# Changing a minibinder against a mandelate racemase/muconate lactonizing enzyme domain protein

The target is a mandelate racemase/muconate lactonizing enzyme N-terminal domain-containing protein from unclassified Elusimicrobiota.

Target sequence: MLTDIKIKEIRVDFKEEKFRLPLKFGTGVIKYITLMTAKAVVENGRGKVAEGYGNILLSDIWGFPSTCLTHEERDKAMRQVGIAYANLVENHREISHPINIYLETKTELGGISESVSKKLNLKEEMPLLGALVCASPIDAALHDAFGKVNEISTYDGYGPKFMDKHLGYLLGQKYKGKYIANLQ

Starting binder: HSSSSFSMAVVNAIQRIQILAMYDPDLARRLLERLIKELEENPDDEEAQKLAAELKERLKKMQ

This is the structural model for those sequences.
Amino acid sequence: MLTDIKIKEIRVDFKEEKFRLPLKFGTGVIKYITLMTAKAVVENGRGKVAEGYGNILLSDIWGFPSTCLTHEERDKAMRQVGIAYANLVENHREISHPINIYLETKTELGGISESVSKKLNLKEEMPLLGALVCASPIDAALHDAFGKVNEISTYDGYGPKFMDKHLGYLLGQKYKGKYIANLQ
Amino acid sequence: HSSSSFSMAVVNAIQRIQILAMYDPDLARRLLERLIKELEENPDDEEAQKLAAELKERLKKMQ
Repeated sequence: MLTDIKIKEIRVDFKEEKFRLPLKFGTGVIKYITLMTAKAVVENGRGKVAEGYGNILLSDIWGFPSTCLTHEERDKAMRQVGIAYANLVENHREISHPINIYLETKTELGGISESVSKKLNLKEEMPLLGALVCASPIDAALHDAFGKVNEISTYDGYGPKFMDKHLGYLLGQKYKGKYIANLQ
Repeated sequence: HSSSSFSMAVVNAIQRIQILAMYDPDLARRLLERLIKELEENPDDEEAQKLAAELKERLKKMQ
């Protein structure tokens, strides 16, 4: 279809962020969490080019809970899975819809996760949720770029509209534009 | 053919829920329960069921 996209570039970046956490959160107080951001540059069948963005907090408490592994070990593993998935997606050459790109590339995500765990000699395997968290900002960047390049809204019924309202009120203006407008 | 009932749109919702849990854990818990229900409505999707089980474990820690 003329709206299908060819990937021209995938770039990822990592930044440590400080968060003040309620005492009721999960297994403890987390002050620093890595922010992973992804940029996707795509071209559609009409020759239009656009950039899309996605981000996620690489929360090891959510994605890779463990009583044995340190935060540093889990964060390093999650960053490496994110980098490896970004490289896989950047090398995807078939022109298709972001959903098809995900369905084809996700088959390798388990192998990527296993390879990272072996490389780092981890005593525990990364759960499915952890691997998906690491992949999520790249997929969000593709969907954002797809919407922009085809001039289609990227907001969806069960996620963004509802979450944008609550996150904007909860996180203040610092995160409003970052989460409400561009998380997909 | 759309095993995408648990597509990356679901993972993006999980991202938002994990952020929300830092500031409004009661709302995050309710949204997570809805997401788990939606995943469980796809019994033939092995990954959806595995993800639902993992999310149920996270849910226990939010109380």

All structures and shifts in binding described here are computed predictions, not measurements.

## The binder's first helix

Is S7P a predicted downgrade from the starting design? No, it is essentially a lateral move. Ser7, early in the binder's helix 1, only grazes the target's Tyr102, whereas Pro7 packs against it. The binder shifts and its Ala13 reaches the target's Met163, but these contacts bring no clear gain. The start remains the working design.

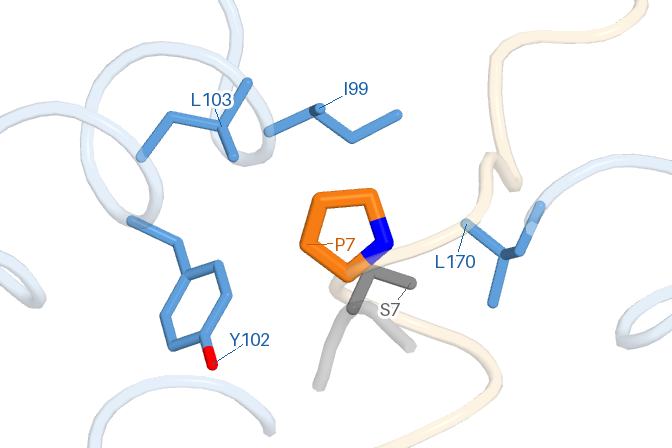
S7P near the target's Ile99, Tyr102 and Leu103, with the old side chain in gray, the new one in orange and target residues in blue. These views use one predicted model apiece and draw its polar contacts as dashes; some don't hold up in repeat predictions, and the text doesn't count them.

Does Q15P/L55Y favour or disfavour predicted binding? It strongly disfavours it, leaving no reliable bound arrangement. The binder's Gln15 packs against the target's Ile56, while its Leu55, in helix 3, brushes the target's Leu129. A mid-helix proline removes a backbone hydrogen bond, and tyrosine needs more room than leucine. Either could be responsible, since this mutant does not separate them.

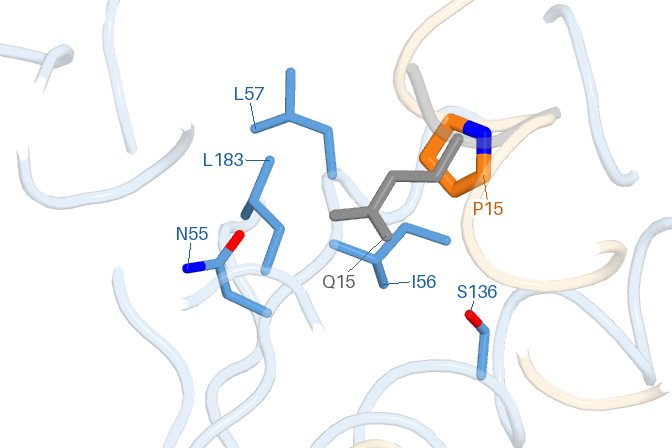
Q15P, laid onto the earlier pose, near the target's Ile56, Leu57 and Ser136.

## The binder's third helix

Would dropping R58Q mean missing a better binder? No, predicted binding declines. The binder's Arg58 hydrogen-bonds to the backbone of the target's Trp62 and packs against that residue and Pro65. Gln58 does all of this too. Elsewhere, the binder's Met8 trades the target's Ala135 for Tyr158, and its Ser4 meets the target's Tyr102. These contacts do not explain the decline.

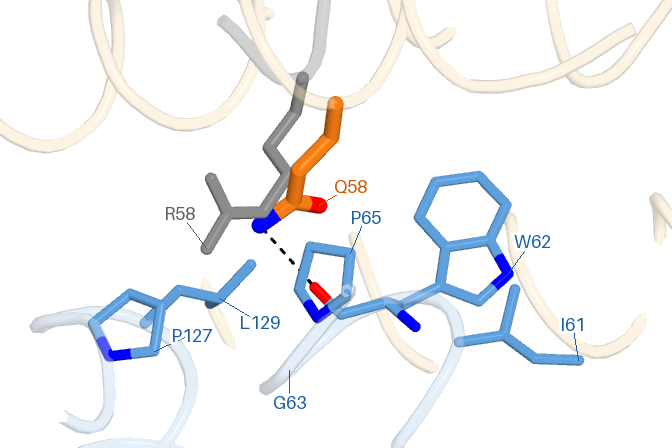
R58Q beside the target's Trp62, Gly63 and Pro65.

Should R58K be considered a downgrade from the working design? Yes, a large one in the prediction, with no dependable placement of the binder. Lysine keeps the positive charge but lacks the flat guanidinium group of the arginine that meets the target's Trp62 and Pro65. Charge alone is evidently not enough, though the cause of so steep a fall is unclear.

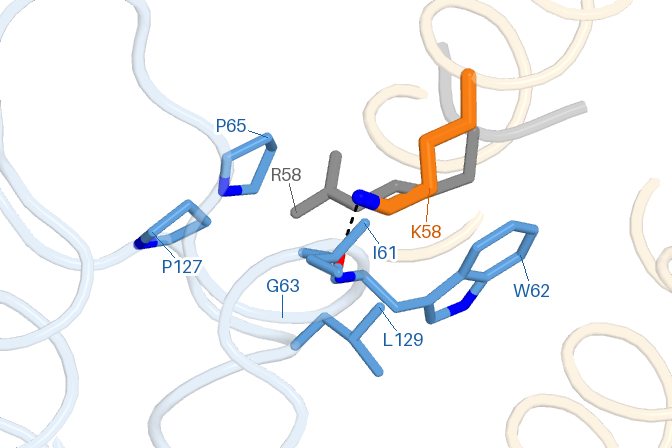
R58K beside the target's Trp62, Gly63 and Pro65.

Does L51E help or hinder modelled binding? It hinders it severely, and the mutant finds no convincing fit. The binder's Leu51 rests against three target leucines, Leu128, Leu129 and Leu132. Glutamate would bring a charge onto this greasy patch, probably giving up its surrounding water without finding a polar partner in return.

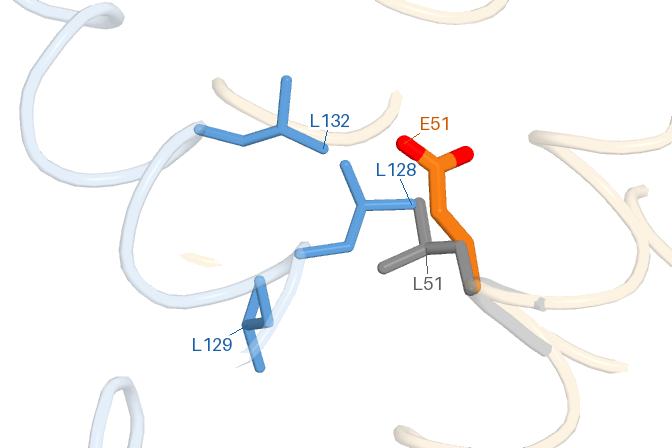
L51E, laid onto the earlier pose, facing the target's Leu128, Leu129 and Leu132.

## Around the target's Trp62, Pro65 and Leu129

If we set I14V aside, would we miss a better binder? Yes, it is predicted to bind better and becomes the working design. In helix 1, Ile14 packs against the target's Leu129, while Val14, one carbon smaller, packs against Trp62. The binder's Gln18 gains a hydrogen bond to the target's Ser59 and its Leu31 reaches the target's Leu171, although its Met8 loses the target's Ala135. The smaller side chain may let the helix settle more comfortably.

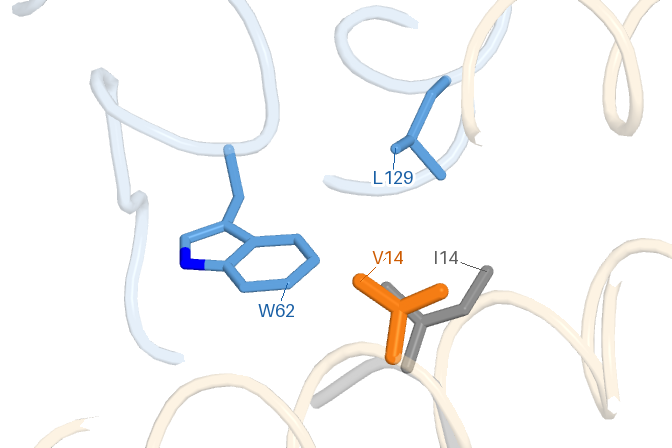
I14V near the target's Trp62 and Leu129, with the old binder laid onto the new pose.

Is L35I/E54Q a step down from the working design? Yes, a steep predicted drop, with no trustworthy complex. The binder's Leu35, in helix 2, only skims the target's Met163. Its Glu54 packs against the target's Pro127 and Leu128 and hydrogen-bonds to the backbone of Leu128 and Leu129. Neutral glutamine should accept such bonds less strongly, but isoleucine could also upset the binder's own packing, so neither change can be singled out.

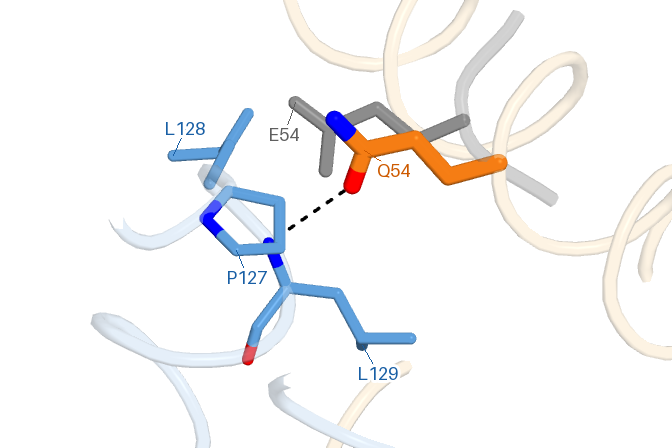
E54Q beside the target's Pro127, Leu128 and Leu129.

Does K61M favour or disfavour predicted binding? It favours it, and joins I14V in the working design. At the end of helix 3, the binder's Lys61 makes only glancing contact with the target's Pro65. Met61 packs against both Pro65 and the target's Phe25. A flexible, uncharged side chain probably suits these nonpolar rings better than one with a charged tip.

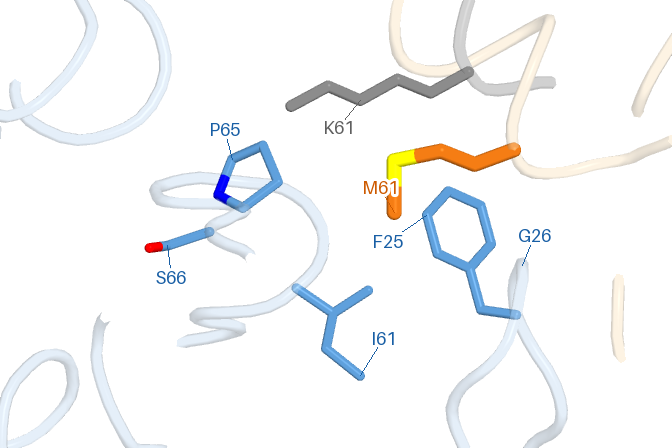
K61M near the target's Phe25, Ile61 and Pro65.

Would leaving out R58I cost us a better binder? No, it is expected to bind about the same, and Arg58 stays. Ile58 still packs against the target's Trp62 but loses the backbone hydrogen bond and the Pro65 contact. The binder's Ile17 also reaches Trp62, so nonpolar packing may make up the difference. In this background, at least, neither the charge nor that bond is essential.

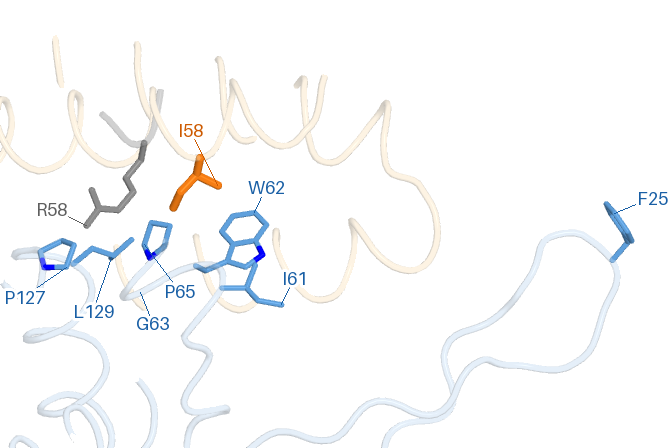
R58I near the target's Phe25, Trp62 and Pro65.

## The binder's first and second helices

Should N12P count as a downgrade? No, the prediction is roughly level, and the working design is unchanged. Neither Asn12 nor Pro12, in helix 1, holds a steady target contact. The binder shifts, bringing its Met8 onto the target's Ala135 and its Val11 onto the target's Ser136. Meanwhile its Ser7 and Leu51 lose the target's Leu132 and Leu128, respectively. The gains and losses seem to cancel.

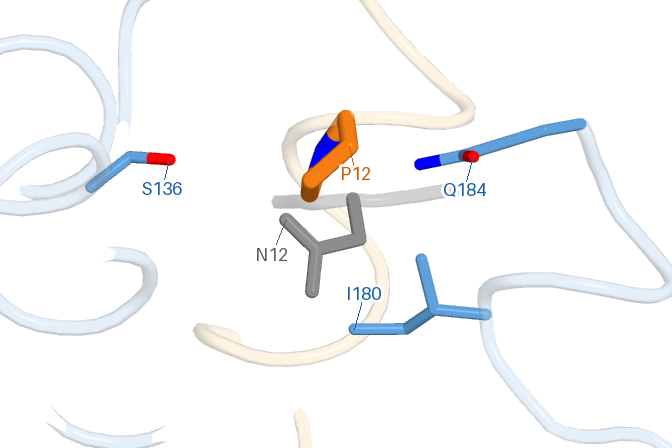
N12P near the target's Ser136, Ile180 and Gln184.

Does L35K strengthen or weaken modelled binding? It weakens it greatly. The binder's Leu35 only brushes the target's Leu171, and Lys35 has no lasting contact. The binder moves, its Met8 loses the target's Leu132, and its Ile19 and Met22 meet the target's Leu170. So slight an original contact hardly explains the loss. Leu35 may instead help hold the binder's helices together, a job that a charged residue does poorly.

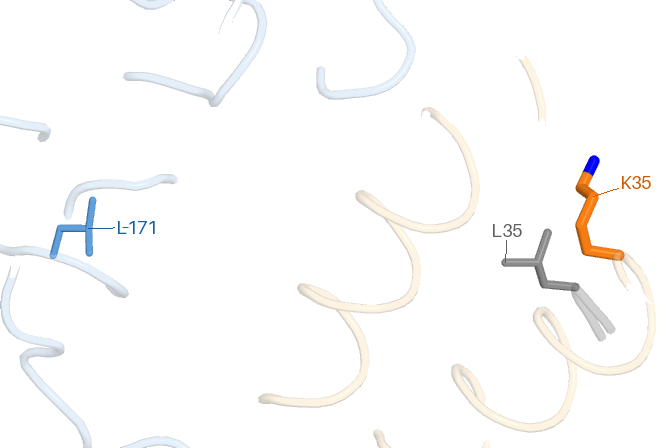
L35K near the target's Leu171.

Would skipping S7P/N12P mean missing a better binder? Yes, predicted binding improves, and both prolines enter the working design. Ser7 packs against the target's Leu132 and Asn12 has no steady partner, while Pro7 and Pro12 merely graze the target's Leu132 and Ser136, respectively. As the binder shifts, its Met8, Val11 and Ile17 gain the target's Ala135, Ser136 and Trp62, in that order. Its Ser4 and Leu51 lose the target's Leu103 and Leu128.

Each proline alone is about neutral, although S7P is tested only on the starting design. Together they may reshape the beginning of helix 1 so that neighbouring side chains sit better.

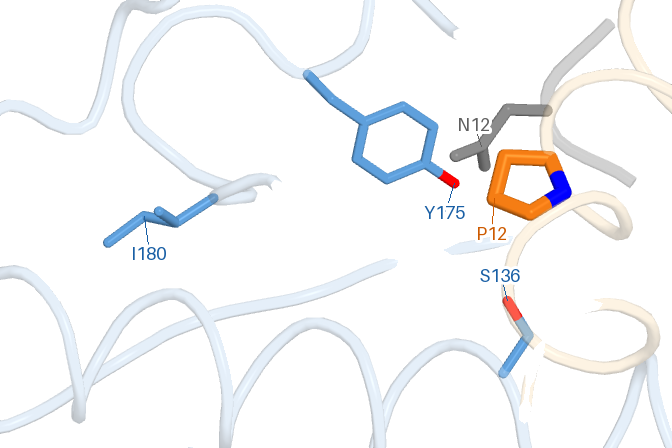
N12P, within the double mutant, near the target's Ser136, Tyr175 and Ile180.

Is P12R/Q18S a downgrade from the working design? Yes, it is predicted to bind less well. Arg12 loses proline's light touch on the target's Ser136. The shorter Ser18 still packs against the target's Trp62 but lacks glutamine's hydrogen bond to Ser59. The binder shifts, and its Met8 and Ile17 lose the target's Ala135 and Trp62, though some contacts return elsewhere. The missing bond, the missing proline or both could account for the decline.

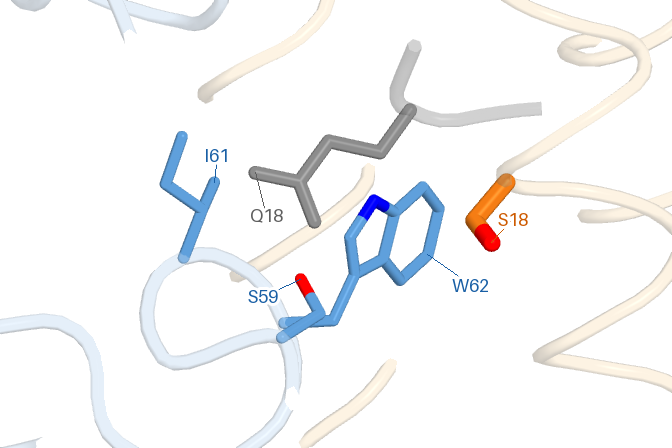
Q18S beside the target's Ser59, Ile61 and Trp62.

Does L27H favour or disfavour computed binding? It disfavours it. Leu27, in helix 2, packs against the target's His166, whereas the more polar His27 keeps no steady contact. The binder moves, its Met8 loses the target's Leu132, and its Glu47 loses both packing and a hydrogen bond with the target's Tyr102. Leucine here may help steady the whole arrangement.

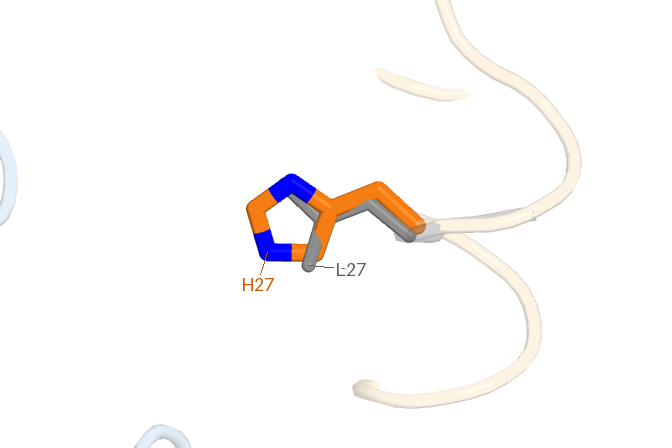
L27H, with the old binder laid onto the new pose and no target residue close enough to be drawn.

## Beside the target's Pro22 and Pro127 loops

Would passing over M22I lose us a better binder? No, predicted binding is about the same, so Met22 stays. Late in helix 1, the binder's Met22 packs against the target's Leu21 and Pro22. Ile22 keeps both and adds the target's Phe19, but the binder's Ile17 loses the target's Trp62. This nonpolar patch seems to accept either side chain.

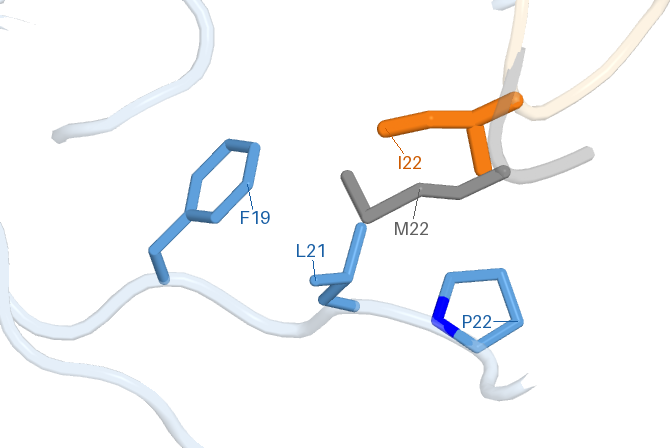
M22I beside the target's Phe19, Leu21 and Pro22.

Should E54L be considered a downgrade? Yes, predicted binding falls sharply, and no credible complex emerges. The binder's Glu54 packs against the target's Pro127 and Leu128 and hydrogen-bonds to the backbone of Leu128 and Leu129. Leucine may look suited to these neighbours, but its side chain cannot hydrogen-bond. The backbone probably needs a polar partner, and the earlier result with L35I/E54Q is consistent with a preference for glutamate.

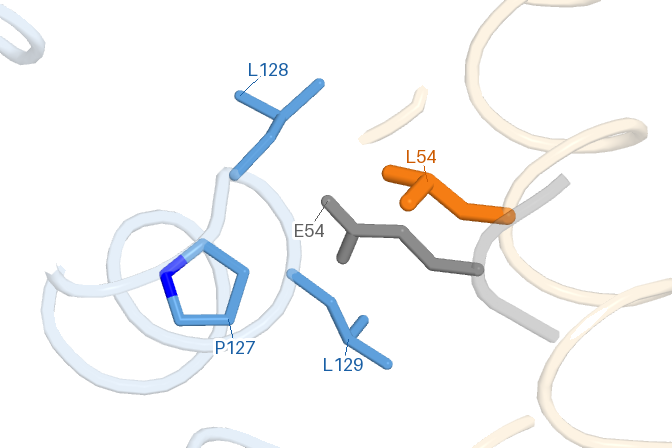
E54L beside the target's Pro127, Leu128 and Leu129.

## What this target wants from a binder

The best design carries S7P/N12P/I14V/K61M. It is predicted to bind far better than the start, with a confidently modelled interface.

Final binder: HSSSSFPMAVVPAVQRIQILAMYDPDLARRLLERLIKELEENPDDEEAQKLAAELKERLKMMQ

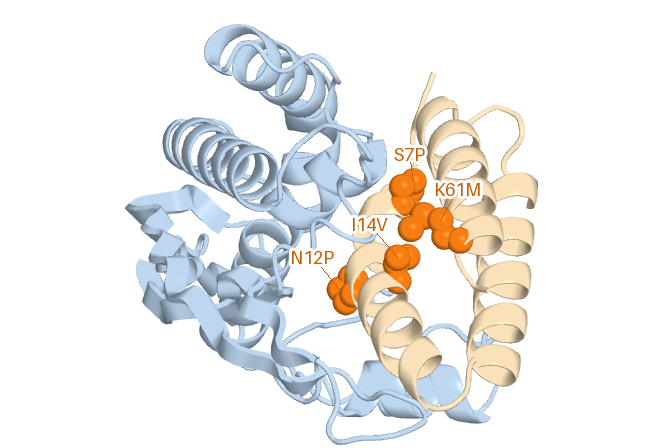
The whole final complex, with the target in pale blue, the binder in pale orange and side chains that differ from the start as orange spheres.

The predictions favour nonpolar cover for the target's helical surface around Leu129 and Leu132, supplied by the binder's Met8, Val11 and Leu51. Of these, only position 51 is tested, and it rejects glutamate. Alongside, they favour the binder's Glu54, bonded to the backbone of the target's Leu128 and Leu129.

The target's Trp62 is the other hub, contacted by the binder's Val14, Ile17, Gln18, Leu32, Arg58 and Met62. The predictions prefer valine to isoleucine at position 14 and accept arginine or isoleucine at 58. Gln18 adds a hydrogen bond to the target's Ser59, though its value is not isolated.

Elsewhere on the binder, the predictions favour methionine at 61 against the target's Pro65, leucine at 27 and 35, methionine or isoleucine at 22, and prolines together at 7 and 12. They argue against charge at 35 or 51, histidine at 27, leucine at 54, and lysine or glutamine at 58. They also disfavour the pairs Q15P/L55Y, L35I/E54Q and P12R/Q18S, without showing which change in each is responsible.